# Minibinder substitutions along a strand of a PqqD family protein

An asparagine sits just past the end of a β-strand in the target, a PqqD family protein from Cyanophyceae, where it offers hydrogen bonds through both backbone and side chain. All structures and binding effects described here are model predictions, not measurements.

Target sequence: MTALQTLTVADDGFGFDTSTGETYTLNSCGHLVLQQLQQGKNRTQIALLLSEQFGIAQSSTERDVSDFMQQLEMLGFIQSNLAGVKR

Starting minibinder: SYIRYILELPGESDEDVREVLRVVEREAGPENVRLEYDENGDALIVFDLPAREDLMERVRRIMRKVKRIIFPGEPGPQMLRVRPAEVVN

In silico complex, binder last:
């Protein structure tokens, strides 16, 4: 979650990571998912939003969000800490 | 000097890769662009841009055009990465 905040995305989908200098382009759906993640929404909340906004079956949007989050995790923008908080 | 960028196109069709290559060649000059493939067979477009004040504006313009080719009617969330690789003298 914290690394996600170094990625800024403009209205045209152009993304810039201030920590790495890497650039990205996102489609409208990807930009929306990123914004929701930056606001602290969880996977289920985002999948429901996409289903309602784009008229896509929720089973499909759940898969799409999970795949996109996996991509973000591989790029280092989010952490695999869903197993719990460190003690 | 020039900054070398790598545009990653994992899983993209040969037709789309060729179209992207044409766009990047028009923007950067064909002598400054090459098509490569990684170990998985996924396309990489390597291009050099002058390290001037308008560098990011040029990258942004390239990526807007690439987006139209790669994400033409997209229902799901997608992103592409362009990473700086090295300074070229």
């Amino acid at each position: 979650m914290t690394a996600l905040q170094t990625l800024t995305v403009a209205d045209d989908g152009f993304g810039f990571d201030t920590s790495t200098g890497e650039t990205y382009t996102l489609n409208s759906c990807g930009h929306l998912v990123l914004q929701q993640l930056q606001q602290g929404k969880n996977r289920t909340q985002i999948a429901l939003l996409l289903s309602e906004q784009f008229g896509i079956a929720q089973s499909s949007t759940e898969r799409d969000v999970s795949d996109f989050m996996q991509q973000l995790e591989m790029l280092g923008f989010i952490q695999s800490n869903l197993a719990g908080v460190k003690r | 000097s020039y900054i070398r960028y790598i545009l990653e196109l994992p899983g993209e069709s040969d037709e789309d890769v060729r179209e992207v290559l044409r766009v990047v060649e028009r923007e950067a000059g064909p002598e400054n662009v090459r098509l490569e493939y990684d170990e998985n067979g996924d396309a990489l477009i390597v291009f050099d841009l002058p390290a001037r004040e308008d560098l990011m504006e040029r990258v942004r313009r390239i990526m807007r055009k690439v987006k139209r080719i790669i994400f033409p009617g997209e229902p799901g969330p997608q992103m592409l990465r362009v990473r700086p690789a090295e300074v070229v003298n």

The binder's fourth strand pairs with target T23 and T25, and the preceding loop meets the asparagine, N27. The binder's second helix lies over target D12, F14 and F16. Each trial makes substitutions in the parent sequence, the best binder so far, and is compared with it.

## The helix and the paired strand

Trial 1 combines R60Y and L80V. Binder R60 forms a salt bridge with target D12 and rests on F14, while binder L80 pairs with and packs against target T25. The predicted change in binding is a decrease. Y60 hydrogen-bonds to target D12 without a charge, and V80 keeps only the backbone pairing. Either loss could be responsible.

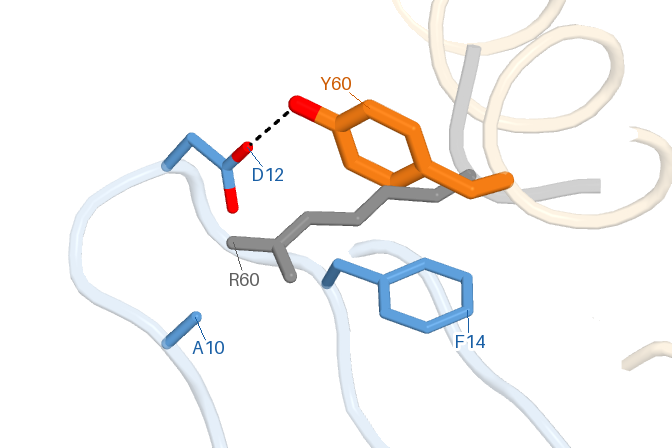
R60Y beside target A10, D12 and F14, with the old side chain gray, the new one orange and target residues blue. These views use one predicted model apiece and draw its polar contacts as dashes; some don't hold up in repeat predictions, and the text doesn't count them.

Trial 2 makes M56I and R81F. Binder M56 lies on target F16, and binder R81 bridges to target E22 while resting on Y24 and L75. The pair is predicted to be worse than the parent sequence. I56 adds contact with target F14, and F81 keeps its neighbours but cannot form the salt bridge, a plausible cost.

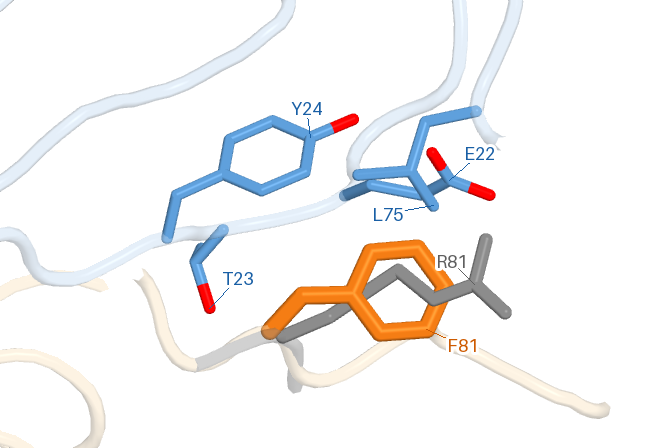
R81F with target E22, Y24 and L75.

Trial 3 introduces K67R and F71Y. Binder K67 hydrogen-bonds to the target backbone at D12 and L26, and binder F71 covers target T25, L26 and N27. Following these substitutions, predicted binding is reduced. R67 loses the bond to target L26, though it touches T25, and Y71 retains only target N27. The bulkier pair may fit this corner less well.

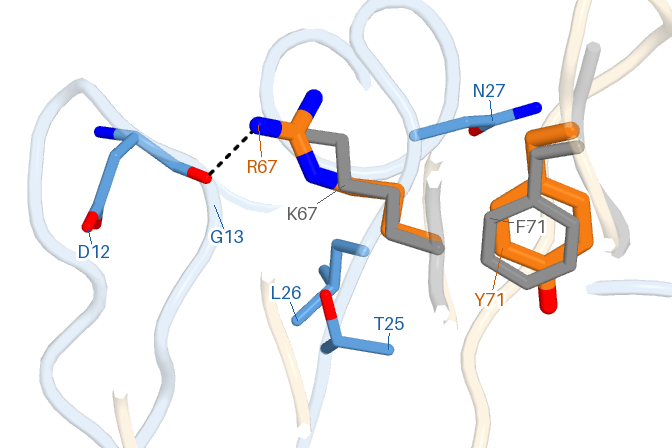
K67R and F71Y with target D12, T25, L26 and N27.

Trial 4 tests E74G and M79L. Binder E74 only grazes target N27, whereas binder M79 fills a pocket of target Y24, L26, F68, Q71, L72 and L75. Computed binding shows essentially no change, and the parent sequence stays. L79 gives up packing with target Q71 and L72 but keeps the rest, suggesting that the pocket tolerates another aliphatic residue.

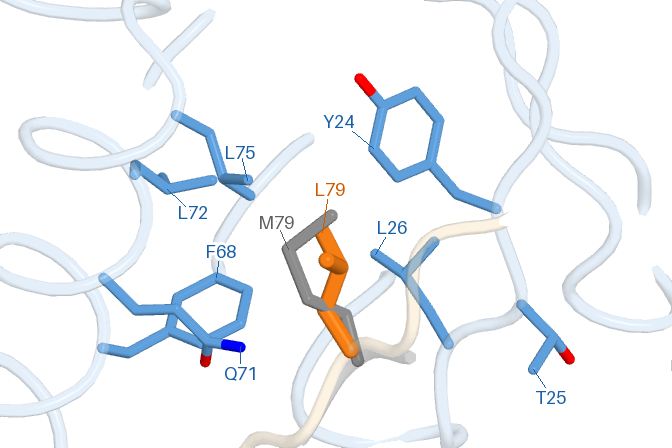
M79L among target Y24, L26, F68, Q71, L72 and L75.

Trial 5 makes L80Y alone, replacing the leucine on target T25. The variant is predicted to bind worse. Y80 keeps both the pairing and the packing, so the contacts do not explain the decline.

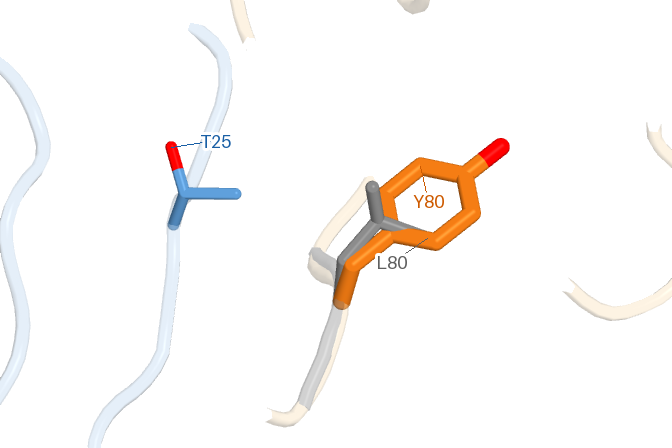
L80Y next to target T25.

Trial 6 applies R83H to an arginine lying against target E22. Following this substitution, predicted binding is greatly reduced. H83 still touches target E22, and binder M79 loses packing with target Q71, which hardly accounts for so large an effect.

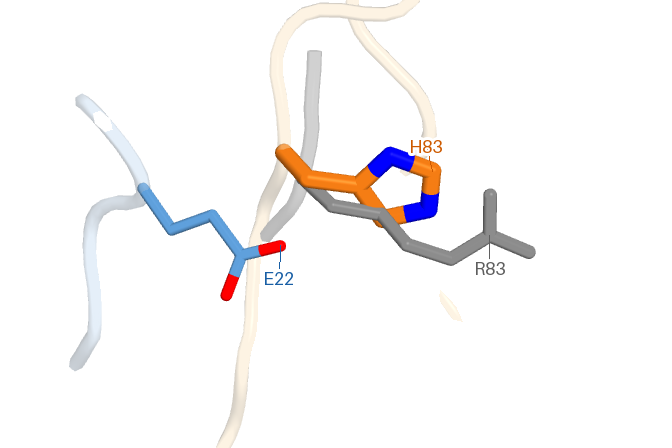
R83H next to target E22.

## Around the target's asparagine

Trial 7 combines Q78M and L80W. Binder Q78 hydrogen-bonds to target N27 through backbone and side chain, and binder L80 rests on target T25. The predicted change is a large decrease. The model finds no reliable placement for this binder, so its contacts cannot be interpreted, although a large ring at position 80 is one suspect.

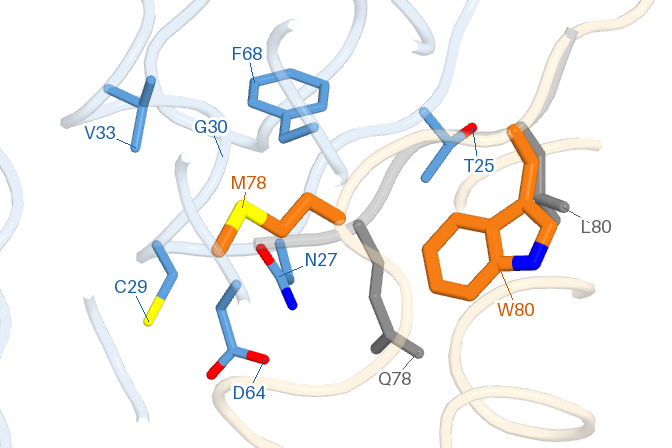
Q78M and L80W with target T25, N27 and F68.

Trial 8 makes Q78G, removing the side chain that bonds to target N27. The variant is predicted to bind better and becomes the parent sequence. G78 keeps the backbone bonds to target N27, while binder F71 leaves target T25 and L26 and binder M79 stops packing on target Q71. Since contacts are only lost, the gain may come from glycine letting the loop adopt a less strained backbone.

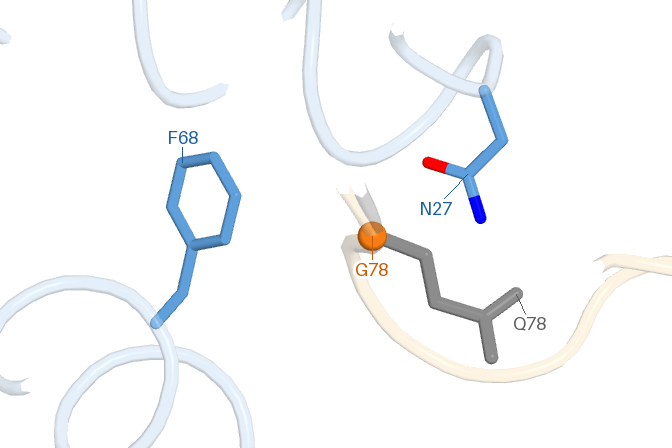
Q78G with target N27 and F68.

Trial 9 tests K67H, at the lysine that reaches the target backbone around D12. Following the substitution, predicted binding is reduced. H67 instead hydrogen-bonds to target T25 and packs on T25 and N27. Histidine is probably too short to replace the lysine's amine.

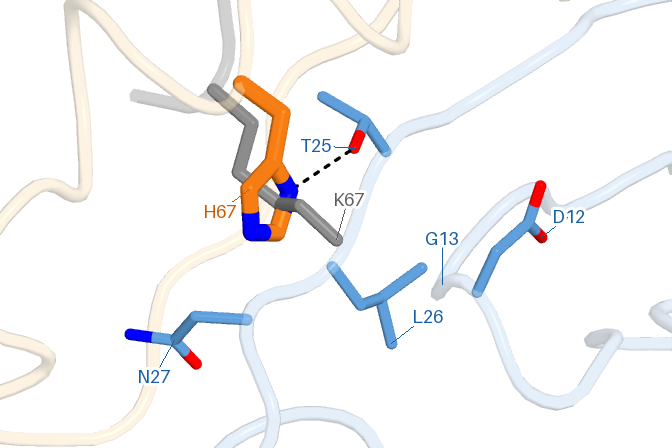
K67H with target D12, T25, L26 and N27.

## The strand and its flanking contacts

Trial 10 makes R60S and R81Q, replacing the arginines that bridge to target D12 and E22. The computed change in binding is a large decrease. S60 touches only target F14, while Q81 hydrogen-bonds to target E22 and stays on Y24 but leaves L75. Losing charge pairing at both acidic residues is the likely cause, though the shares are unknown.

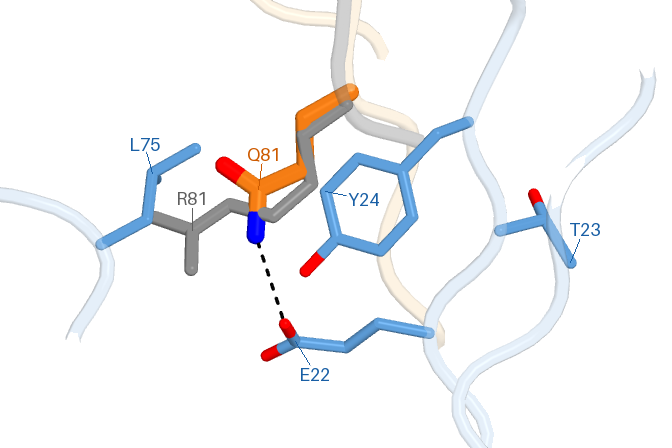
R81Q with target E22, Y24 and L75.

Trial 11 introduces G78Q and V82I, at residues whose backbones bond to target N27 and T23, respectively. The pair is predicted to be far worse than the parent sequence. Q78 regains its side-chain bond to target N27, and I82 preserves the strand pairing. Undoing the glycine probably explains part of the drop, and isoleucine may add to it.

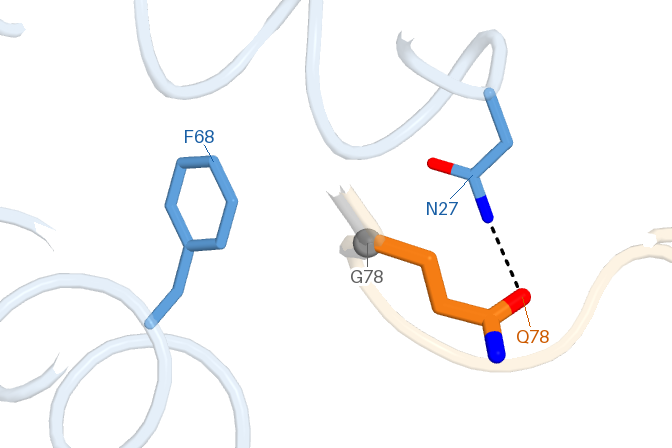
G78Q with target N27 and F68.

Trial 12 repeats L80Y over target T25, now with glycine at binder position 78. Following the substitution, predicted binding is sharply reduced. Y80 keeps the backbone pairing but loses the packing, and a salt bridge regained between binder R64 and target D12 does not compensate. Tyrosine fares poorly with or without that packing, which suggests its ring is ill suited to the space.

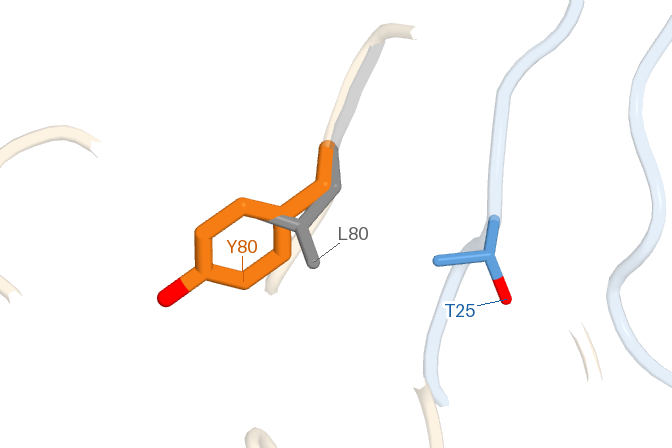
L80Y beside target T25.

Trial 13 makes R83I, again at the arginine against target E22. The model predicts no appreciable change, and the substitution is not kept. I83 also packs on target E22, with small gains and losses elsewhere. A positive charge thus seems dispensable here, and why histidine does so much worse remains unclear.

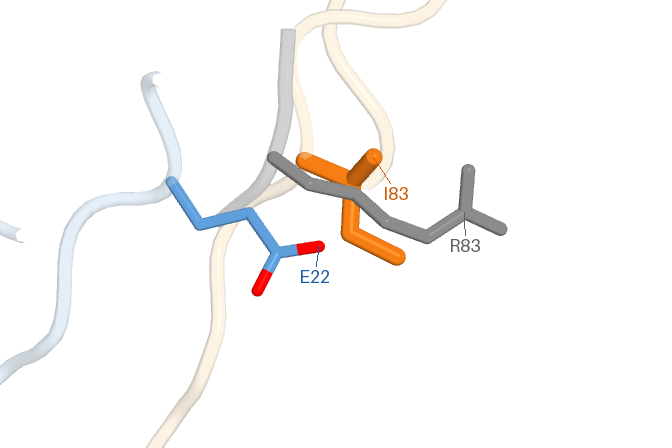
R83I beside target E22.

Trial 14 applies M56A to a methionine that now only brushes target F14, F16 and T23. The variant is predicted to bind far worse. A56 makes no lasting contact, and binder V59 loses target F14. The methionine may help seat the helix on this aromatic patch more than its light contacts imply.

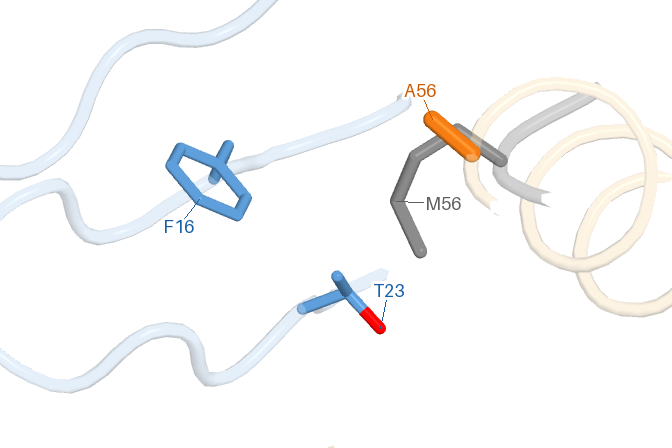
M56A with target F16 and T23.

Trial 15 combines M56Y, at the same lightly engaged position, with G78K, where the backbone bonds to target N27. Following these substitutions, predicted binding is reduced. Y56 packs on target F16 and K78 on target N27. The added contact may not repay the loss of glycine's flexibility, but neither substitution is tested alone.

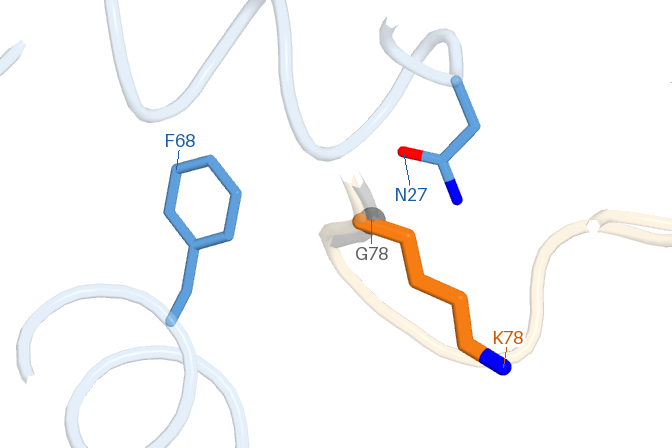
G78K with target N27 and F68.

Trial 16 tests G76L and R81L. The backbone of binder G76 bonds to target N27, and binder R81 spans target E22, Y24 and L75. The predicted change is a large decrease. L76 keeps its bond and presses against acidic target D64, while L81 loses the salt bridge and target L75. Both changes place a nonpolar group beside a carboxylate, which is probably unfavorable.

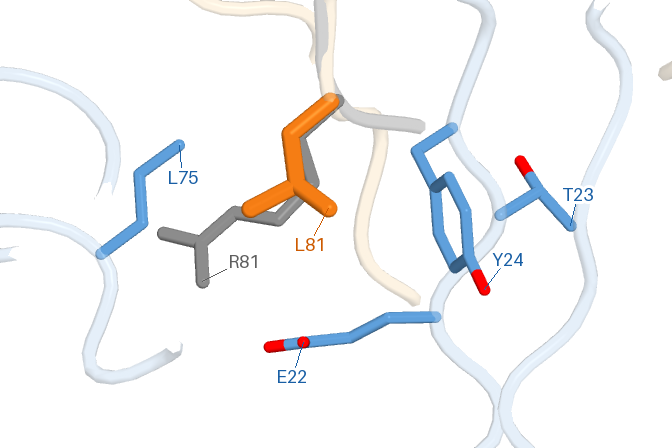
R81L with target E22, Y24 and L75.

## The strand and positions outside the interface

Trial 17 makes P30A and V82L. Binder P30 has no persistent target contact, and binder V82 pairs with target T23. The variant is predicted to bind better, and both substitutions enter the parent sequence. A30 stays clear of the target and L82 keeps the pairing, while binder M56 gains target F14 and binder M63 gains target F14 and Y24. Either substitution might act indirectly by settling the helix.

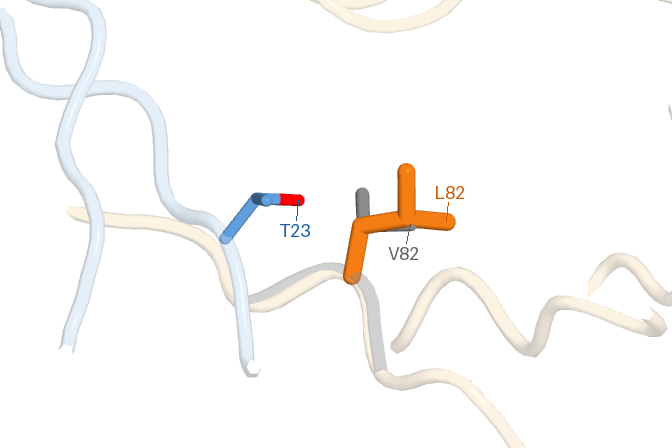
V82L next to target T23.

Trial 18 introduces V20L, away from the target, and L80Y, over target T25. Following these substitutions, predicted binding is greatly reduced. L20 remains out of contact, Y80 again loses its packing, and binder M56 leaves target F14. The earlier single substitutions point to the tyrosine as the likely cause.

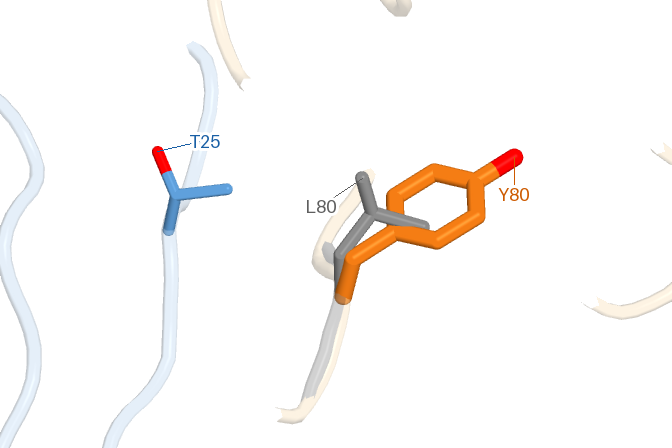
L80Y near target T25.

Trial 19 makes A28P and R61E, at positions with no regular target contact. Computed binding is essentially unchanged, and the parent sequence is retained. Neither new residue engages the target, which fits the neutral result.

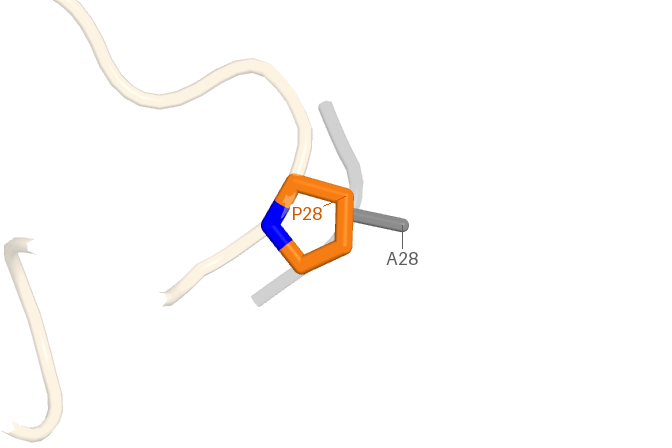
A28P, with no target residue close enough to be drawn.

## The resulting interface

The best design is that of trial 17, carrying P30A, Q78G and V82L. It is predicted to bind far better than the starting design, with a confidently modelled interface.

Final sequence: SYIRYILELPGESDEDVREVLRVVEREAGAENVRLEYDENGDALIVFDLPAREDLMERVRRIMRKVKRIIFPGEPGPGMLRLRPAEVVN

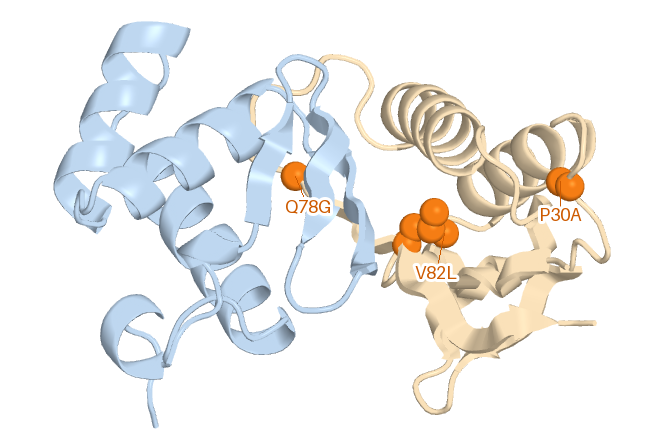
The final complex, with the target pale blue, the binder pale orange and side chains that differ from the start shown as orange spheres.

The predictions favor a binder whose backbone at positions 76, 78, 80 and 82 bonds to target N27, T25 and T23. Glycine is preferred at binder position 78, and leucine at 80, where tyrosine consistently scores poorly. Leucine at 82 is supported only together with A30. Binder P77 covers target C29, V33, D64 and F68, though it is never varied, and methionine or leucine at 79 fills the adjacent hydrophobic pocket.

Around this core, the predictions favor methionine at binder position 56 over target F14 and F16, and lysine at 67 reaching the backbone of target D12. Arginines at binder positions 60 and 81 complement target D12 and E22, and every variant lacking either does worse, although each carries a second substitution. Binder position 83 accepts arginine or isoleucine. The clearest substitutions to avoid are alanine at 56, histidine at 67 or 83, and tyrosine at 80.